# An antibody Fv against bacterial azurin

Target, azurin: MNIIILFLSAFLSFSTATNPGTNVATEITVEANDRMQFDTKEISVKAGEKITLTLKHVGKLPKQAMGHNWVLLKEGVVVKDFAMEAMKAKDNDYLPKDSKDVIVATELLGGGETDTITFEAPAKGTYTFICTFPGHYGIMQGTFVVS

Starting Fv, numbered sequentially along each chain: VH: QVQLVQSGAEVKKPGASVKVSCKASGYYFNAYRISWVRQAPGQGLEWMGVIRPEDETKYAQKLQGRVTMTTDTSTSTAYMELRSLRSDDTAVYYCARVSHKDQTVWGQGTTVTVSS VL: DIQMTQSPSSLSASVGDRVTITCRASEDIEDKLSWYQQKPGKAPKLLIYAADKLSTGVPSRFSGSGSGTDFTLTISSLQPEDFATYYCQQNYIGYTFGQGTKLEIK

Here is the predicted structure of the unmutated complex.
């Protein structure tokens, strides 16, 4: 019963449209919940795509207790080291000030909130996305593959 | 604490340009939109446009072609430039941070006076 | 751009009165409407978001309603501090304001 519900949530978030042109938008929705989970572990896009990503916090807990962002890191970033620095940055939405390791980030969300970002896919490679709210990155991470 | 501090008052002649700065602190600048709003003396609020660093920029249709909004993420500063100034551009210019669609934190305002 | 038409443009009322201000959008904006209060010489202050939700610290005498194209701000019992100018704003596409409603003491 619970496993079926989790699969349905993951299925709804696994909808990447592959487009042939460099200026065609790809729309992605990522859900984050009160159990510290993203509903997907992998996102695949093509180099040169324009990406519109929506993060939905589908939980009920407030930002101060169960905050979520979606943060795309540059290739080669040591995720644990970055996340440990990020958790110290409470006054900067748990992102290091002037960080050169972040490609793009959403707002930090509480339950029921959403944010939509638009960016161009980075160079071909494999990237990590995480939530930087303290304690979340171990579960709330996945891969962003640009081919 | 989220804070927006704007540049000081300016006096300009018709035909000139003005560039107002808005320095942000207390949040991750790159993740949030900045909206620009002006208010002519005795008049209502007029939305000018919105910018999100490295995302999209949208200008009010009335100002399209005369306004440019930019950001400098290294200084957490947003800029609004209005060109080909006319006397009816005399107003107080505000920046505001957009959080979840709402303008909850505002700068102190910058008075721009356009006179011959 | 989405046009916001606000009514009335001004209104005189007494302390204790119930007042209603309306706002109409030129197209369907769902619940993406906010209400702001502005006092002279100050930046606007958010009162209502998502058509009917009170912003933090706003007194419960303020309420909002509506969806789609027609929206209403109600103040159930005016207080001396409520005499100000009120603006609706859509945040569906862009952030356009209504023309404002000046609420004056009678």
């Amino acid at each position: 019963m619970n496993i079926i519900i989790l699969f349905l949530s993951a299925f709804l978030s696994f909808s990447t449209a592959t487009n042939p042109g460099t200026n065609v938008a790809t729309e992605i929705t990522v859900e984050a919940n009160d159990r510290m989970q993203f509903d997907t572990k992998e996102i695949s896009v093509k180099a040169g795509e324009k990406i519109t990503l929506t993060l939905k916090h589908v939980g009920k807990l407030p930002k101060q207790a169960m905050g979520h962002n979606w943060v795309l890191l540059k290739e080669g970033v040591v995720v644990k080291d970055f996340a440990m620095e990020a958790m110290k940055a409470k006054d900067n939405d748990y992102l290091p000030k002037d960080s050169k390791d972040v490609i793009v980030a959403t707002e930090l969300l509480g339950g029921g909130e959403t944010d939509t970002i638009t960016f161009e896919a980075p160079a071909k490679g494999t990237y990590t996305f995480i939530c930087t709210f303290p304690g979340h990155y171990g579960i709330m991470q996945g891969t962003f593959v640009v081919s | 604490q989220v804070q927006l501090v704007q540049s000081g008052a300016e006096v300009k002649k018709p035909g000139a340009s003005v560039k107002v700065s808005c320095k942000a602190s207390g949040y991750y600048f790159n993740a949030y939109r900045i909206s620009w709003v002006r208010q002519a003396p005795g008049q209502g609020l007029e939305w000018m446009g919105v910018i999100r660093p490295e995302d999209e920029t949208k200008y009010a249709q009335k100002l399209q072609g005369r306004v440019t909004m930019t950001t400098d993420t290294s200084t957490s500063t947003a800029y609004m430039e209005l060109r080909s100034l006319r006397s009816d551009d005399t107003a107080v210019y505000y920046c505001a941070r957009v959080s979840h669609k709402d303008q909850t934190v505002w700068g102190q305002g910058t008075t721009v006076t356009v006179s011959s | 751009d989405i046009q916001m038409t606000q009514s009335p443009s001004s209104l005189s009322a007494s302390v204790g009165d119930r007042v209603t201000i309306t706002c109409r959008a030129s197209e369907d904006i769902e619940d993406k409407l906010s209400w702001y209060q502005q006092k002279p010489g100050k930046a606007p202050k958010l009162l209502i978001y998502a058509a009917d939700k009170l912003s933090t610290g706003v007194p419960s005498r303020f309420s909002g309603s509506g969806s789609g194209t027609d929206f209403t701000l109600t103040i159930s019992s005016l207080q001396p501090e409520d005499f100000a100018t009120y603006y609706c704003q859509q945040n569906y596409i862009g952030y356009t304001f209504g023309q404002g409603t000046k609420l004056e003491i009678k």

All structures and binding effects here were computed rather than measured, and may be mistaken.

## Heavy Y28→F / T57→P / H100→L

Heavy Y28, in CDR-H1, lay against target N92 and L95 and made a backbone hydrogen bond to D93. Heavy T57, in CDR-H2, had no stable contact. Heavy H100, in CDR-H3, hydrogen-bonded to target E107 and E113 and rested on L109 and E113.

Bottom line on these swaps: improved predicted binding, so this candidate became the template. Heavy F28 settled against target L95 and V102, a plausible fit for a nonpolar ring. Heavy L100 kept a backbone bond to target E107 and leaned on E113, P57 stayed clear, and heavy D55 lost its hold on target T118. No single swap could be credited.

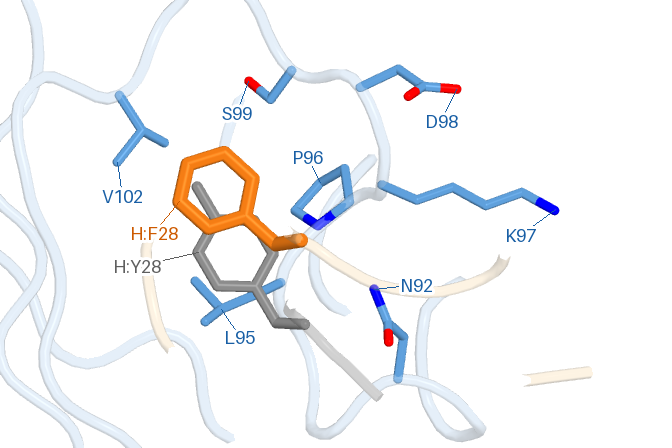
Heavy Y28→F near target N92, L95 and V102, with the old side chain gray, the new one orange and target residues blue. Here and below, any dashes link polar atoms that lie close in one sampled model; the description keeps to bonds found in a majority of the models.

## Heavy F28→Y / Y32→R

Heavy F28 sat on target L95 and V102. Heavy Y32, also in CDR-H1, hydrogen-bonded to target D93 and lay against E107.

Against azurin, the pair made for a far worse predicted binder, with no reliable binding pose. Since the starting design had accommodated heavy Y28, suspicion fell more on the loss of the ring at 32, though this was not isolated.

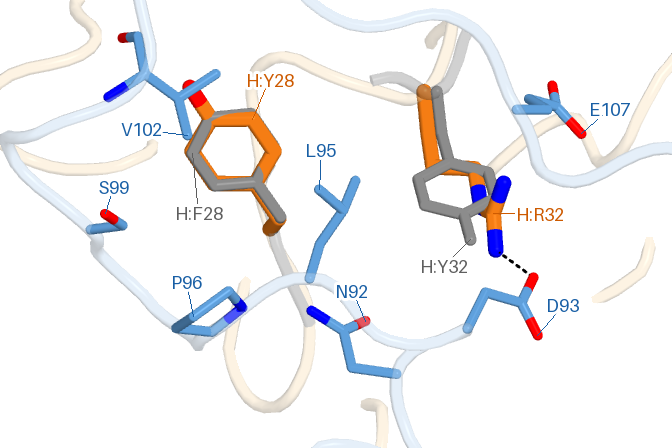
Heavy F28→Y / Y32→R near target D93, L95, V102 and E107.

## Heavy R52→L

Heavy R52, in CDR-H2, formed a salt bridge with target D115 and a hydrogen bond to the T116 backbone.

Swapping in leucine left a much weaker binder in the prediction, and its placement was uncertain. Leucine offers neither charge nor side-chain hydrogen bonds, so it probably removed an anchor on this target strand.

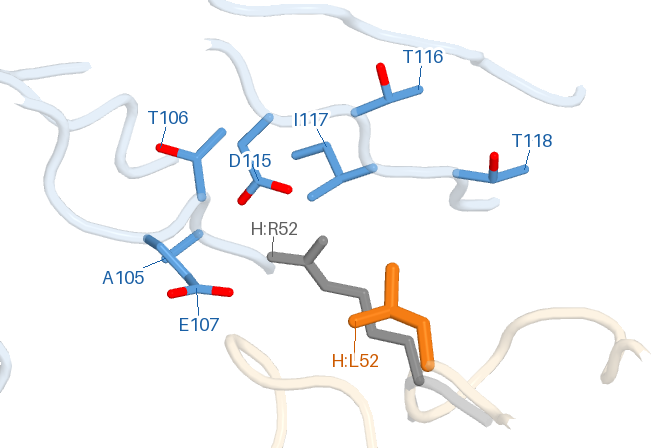
Heavy R52→L near target D115, T116 and I117.

## Heavy F28→N

The ring of heavy F28 covered target L95 and V102.

With asparagine adopted, the target was predicted to be held far more weakly, and no convincing complex emerged. A small polar amide was likely a poor partner for these two hydrophobic side chains.

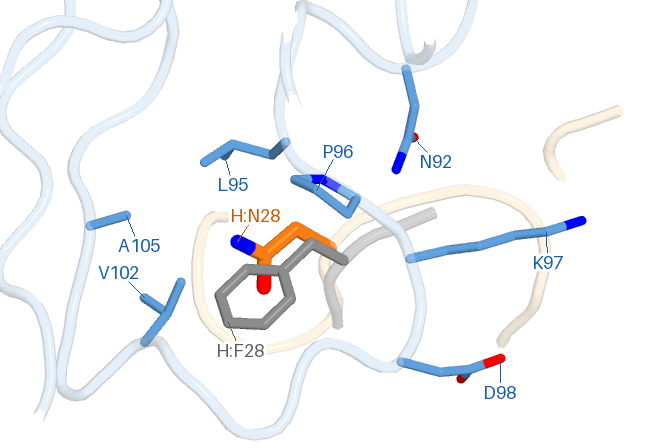
Heavy F28→N near target L95, K97 and V102.

## Heavy G26→P / L100→I

Heavy G26, in CDR-H1, only grazed target N92 and K97. Heavy L100 bonded through its backbone to target E107 and touched E113.

The bottom line was much poorer computed binding, without a trustworthy pose. Proline restricts the backbone and isoleucine branches close to it, so either could have distorted its loop.

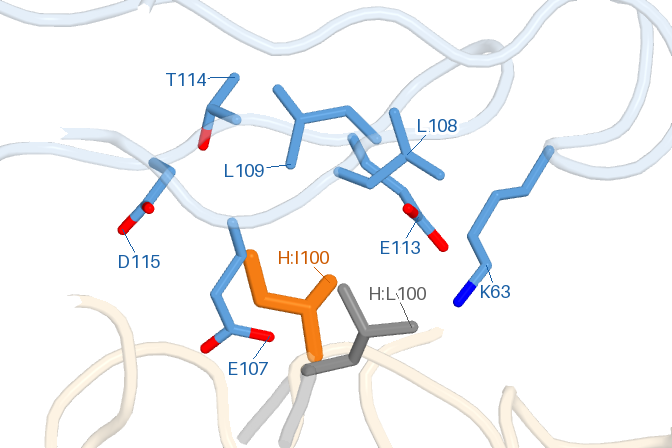
Heavy L100→I near target E107, L109 and E113.

## Heavy R52→I / D55→S

Heavy R52 engaged target D115 and the T116 backbone, while its CDR-H2 neighbor D55 brushed target T118.

These swaps made for a far worse modelled binder that could not be placed with confidence. As with leucine, losing the arginine's polar contacts may have been enough, leaving the effect of heavy S55 unknown.

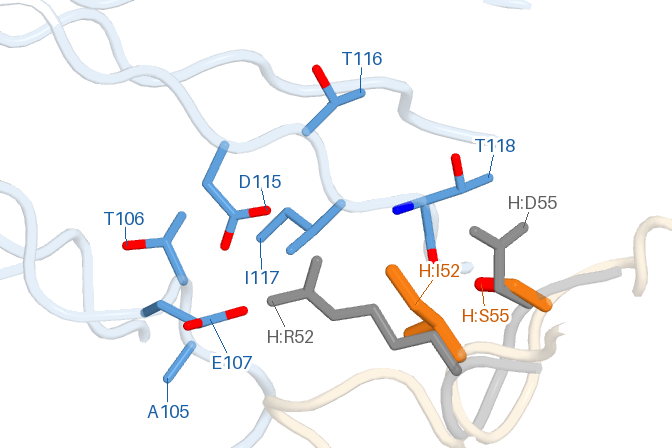
Heavy R52→I / D55→S near target D115, T116 and T118.

## Heavy Y32→S / E54→D

Heavy Y32 spanned target D93 and E107. Heavy E54, in CDR-H2, made only glancing contact with target T118.

Swapping in both gave a much weaker predicted binder with no dependable pose. Serine keeps a hydroxyl but lacks tyrosine's reach and flat surface, a possible cause that could not be separated from heavy E54→D.

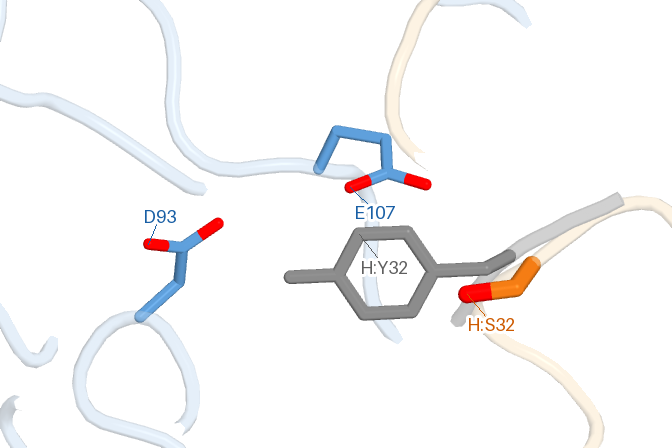
Heavy Y32→S near target D93 and E107.

## Heavy Y27→N / A31→Y / L100→N

In CDR-H1, heavy Y27 skimmed target N92 and K97, and heavy A31 skimmed target L95 and A105 through E107. Heavy L100 met target E107 and E113.

With all three adopted, the computed hold on azurin was far weaker and the pose unresolved. Lost bulk at heavy 27, crowding at 31 or added polarity at 100 could each have contributed.

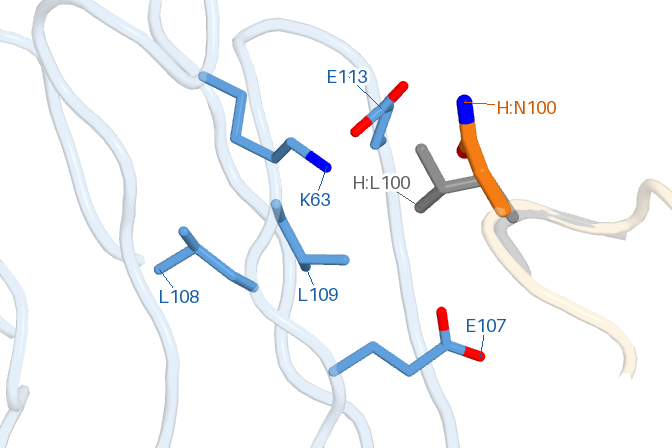
Heavy L100→N near target E107, L109 and E113.

## Heavy F28→N / L100→I / light K32→Y

Heavy F28 rested on target L95 and V102, and heavy L100 contacted target E107 and E113. Light K32, in CDR-L1, had no lasting contact.

Bottom line on the trio: much poorer predicted binding, with no credible pose. Heavy F28→N had done this alone, so little could be learned about the other swaps.

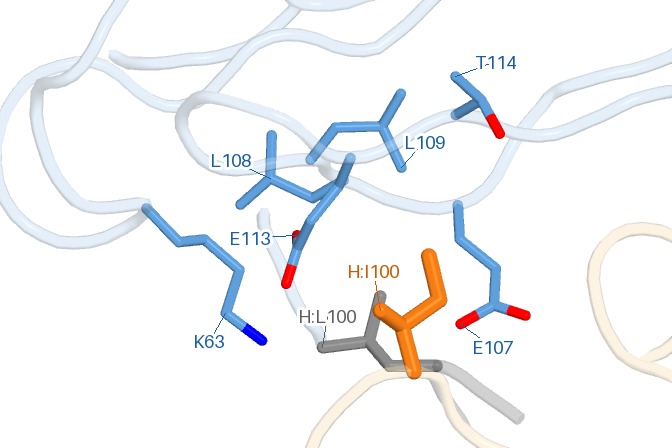
Heavy L100→I near target E107, E113 and T114.

## Heavy E54→A

Heavy E54 sat at the rim of the interface, just reaching target T118.

Against the target, alanine made for a better predicted binder, and this candidate became the template. Heavy A54 only brushed target T118 and F119, so new contacts did not explain the gain. Removing an unpaired negative charge near an acidic surface may have helped.

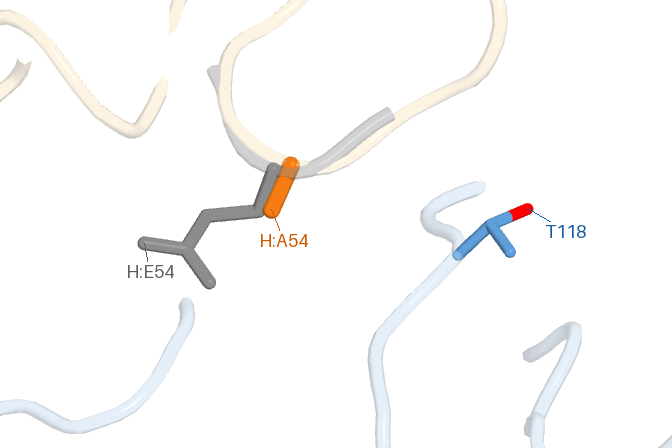
Heavy E54→A beside target T118.

## Heavy Y32→K

Heavy Y32 still hydrogen-bonded to target D93 and lay against E107.

Swapping in lysine left a weaker predicted binder, and the template stayed. Yet heavy K32 formed salt bridges with both acids and still leaned on E107, while heavy R52 gained a bond to the target A105 backbone. The contacts did not account for the loss. Perhaps a flexible charged chain, costly to strip of water, served less well than a rigid ring.

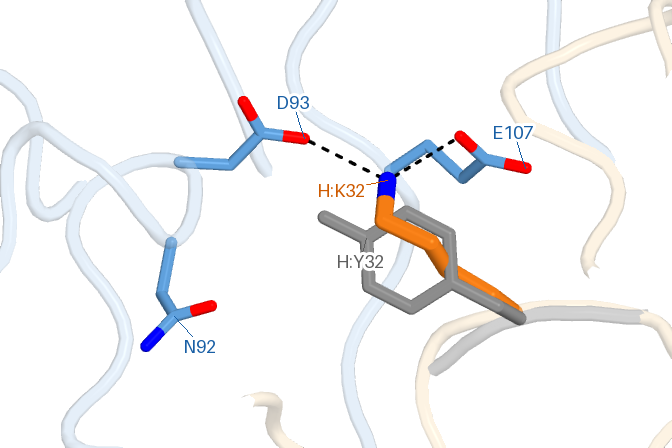
Heavy Y32→K near target N92, D93 and E107.

## Heavy F28→N / E56→D / L100→Y

In this template, heavy F28 touched target L95, K97 and V102. Heavy E56, in CDR-H2, formed a salt bridge with target K50, and heavy L100 rested on target E107 and bonded to it through the backbone.

With these swaps, the target was held far more weakly in the model, and no firm pose was found. Heavy N28 was again a likely cause, masking any effect of the shorter acid at 56 or the larger ring at 100.

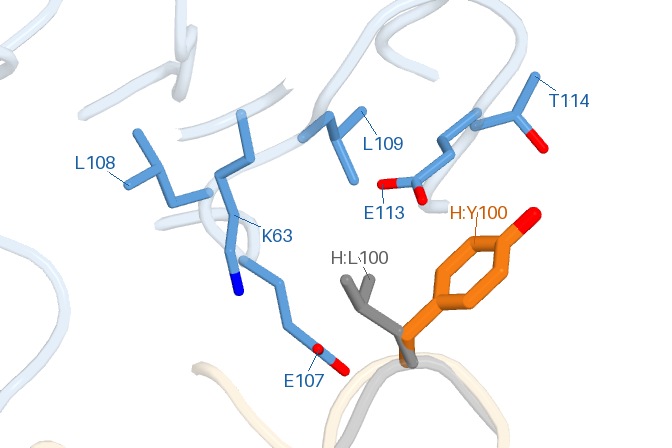
Heavy L100→Y near target E107, L109 and E113.

## Heavy R33→Y / S99→D / Q103→F

Heavy R33, in CDR-H1, formed a salt bridge with target D115 and bonded to the T116 backbone. In CDR-H3, heavy S99 grazed target E107 and heavy Q103 made no regular contact.

The bottom line was far poorer predicted binding and an undetermined pose. Removing a positive charge and adding a negative one beside target acids was plausibly unfavorable, though no swap was tested alone.

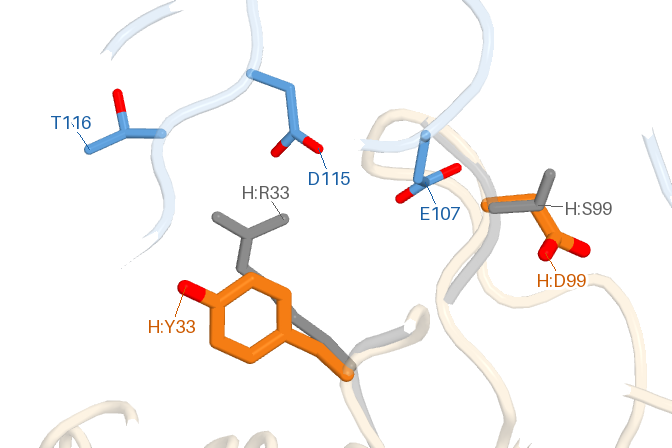
Heavy R33→Y / S99→D near target E107, D115 and T116.

## Heavy Y27→Q

Heavy Y27 had only marginal contact with target N92 and K97.

Glutamine made for a much worse computed binder, lacking a reliable pose. Such slight contacts did not explain this. The ring may instead have supported the shape of CDR-H1.

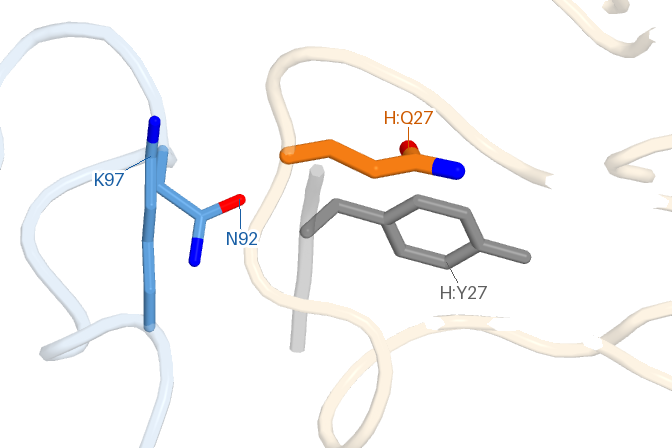
Heavy Y27→Q near target N92 and K97.

## Heavy G26→F / Y32→P / L100→G

Heavy G26 skimmed target N92 and K97, heavy Y32 engaged target D93 and E107, and heavy L100 also held E107.

Swapping in this set gave a far weaker predicted binder whose position was unclear. It removed two contacting side chains and altered backbone freedom at every swapped site, so the blame could not be assigned.

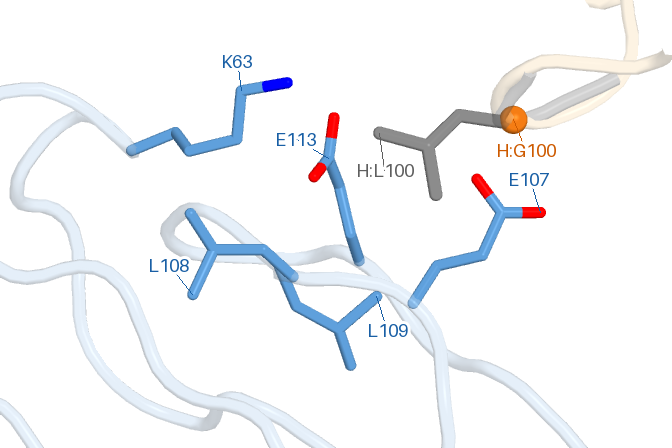
Heavy L100→G near target E107, L109 and E113.

## Heavy F28→L / A31→V

Heavy F28 lay on target L95, K97 and V102, while heavy A31 just reached target L95 and A105 through E107.

With both adopted, azurin was predicted to be held more tightly, and the candidate became the template. Heavy L28 kept target K97 and V102, heavy V31 pressed against target L95 and E107, and heavy G26 gained a backbone hydrogen bond to target N92. The two aliphatic side chains seemed to share the hydrophobic patch, though neither was tested separately.

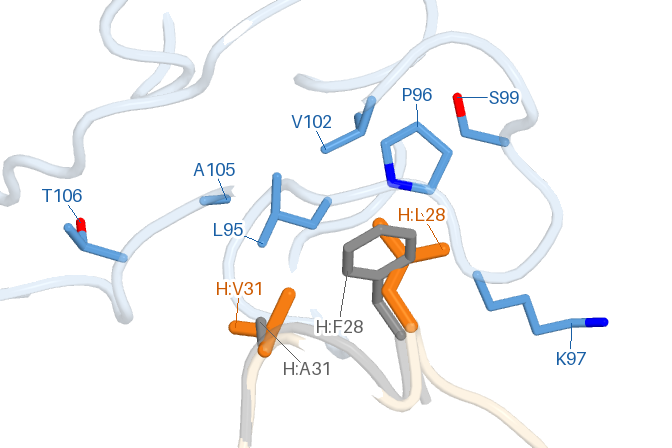
Heavy F28→L / A31→V near target L95, K97, V102 and A105.

## What the predictions favored against azurin

The last template was the best overall, with a confidently modelled interface and far better predicted binding than the start. It carried heavy Y28→L / A31→V / E54→A / T57→P / H100→L.

Final sequence: VH: QVQLVQSGAEVKKPGASVKVSCKASGYLFNVYRISWVRQAPGQGLEWMGVIRPADEPKYAQKLQGRVTMTTDTSTSTAYMELRSLRSDDTAVYYCARVSLKDQTVWGQGTTVTVSS VL: DIQMTQSPSSLSASVGDRVTITCRASEDIEDKLSWYQQKPGKAPKLLIYAADKLSTGVPSRFSGSGSGTDFTLTISSLQPEDFATYYCQQNYIGYTFGQGTKLEIK

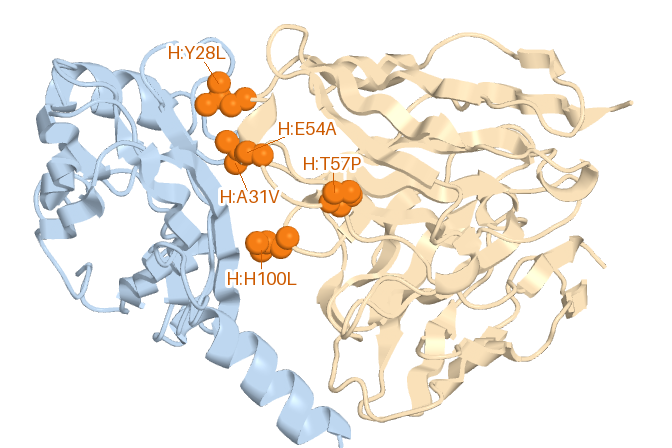
The final complex, with azurin pale blue, the Fv pale orange and side chains differing from the start as orange spheres.

The heavy chain carried the interface. The predictions favored nonpolar side chains at heavy 28 and 31, best as leucine and valine together, over target L95, K97 and V102. They favored arginine at heavy 52, pairing with target D115 and the T116 backbone, and supported keeping heavy R33, which finally bridged target E107 and D115. Heavy 32 did best as tyrosine, spanning target D93 and E107, and heavy 54 did better as alanine than glutamate.

Heavy G26 and L100 supplied backbone bonds to target N92 and E107 respectively, though their replacements were only tried alongside other swaps. The clearest things to avoid were asparagine at heavy 28, an aliphatic residue at 52, glutamine in place of the lightly contacting Y27, and lysine at 32, where added salt bridges still came with weaker predicted binding.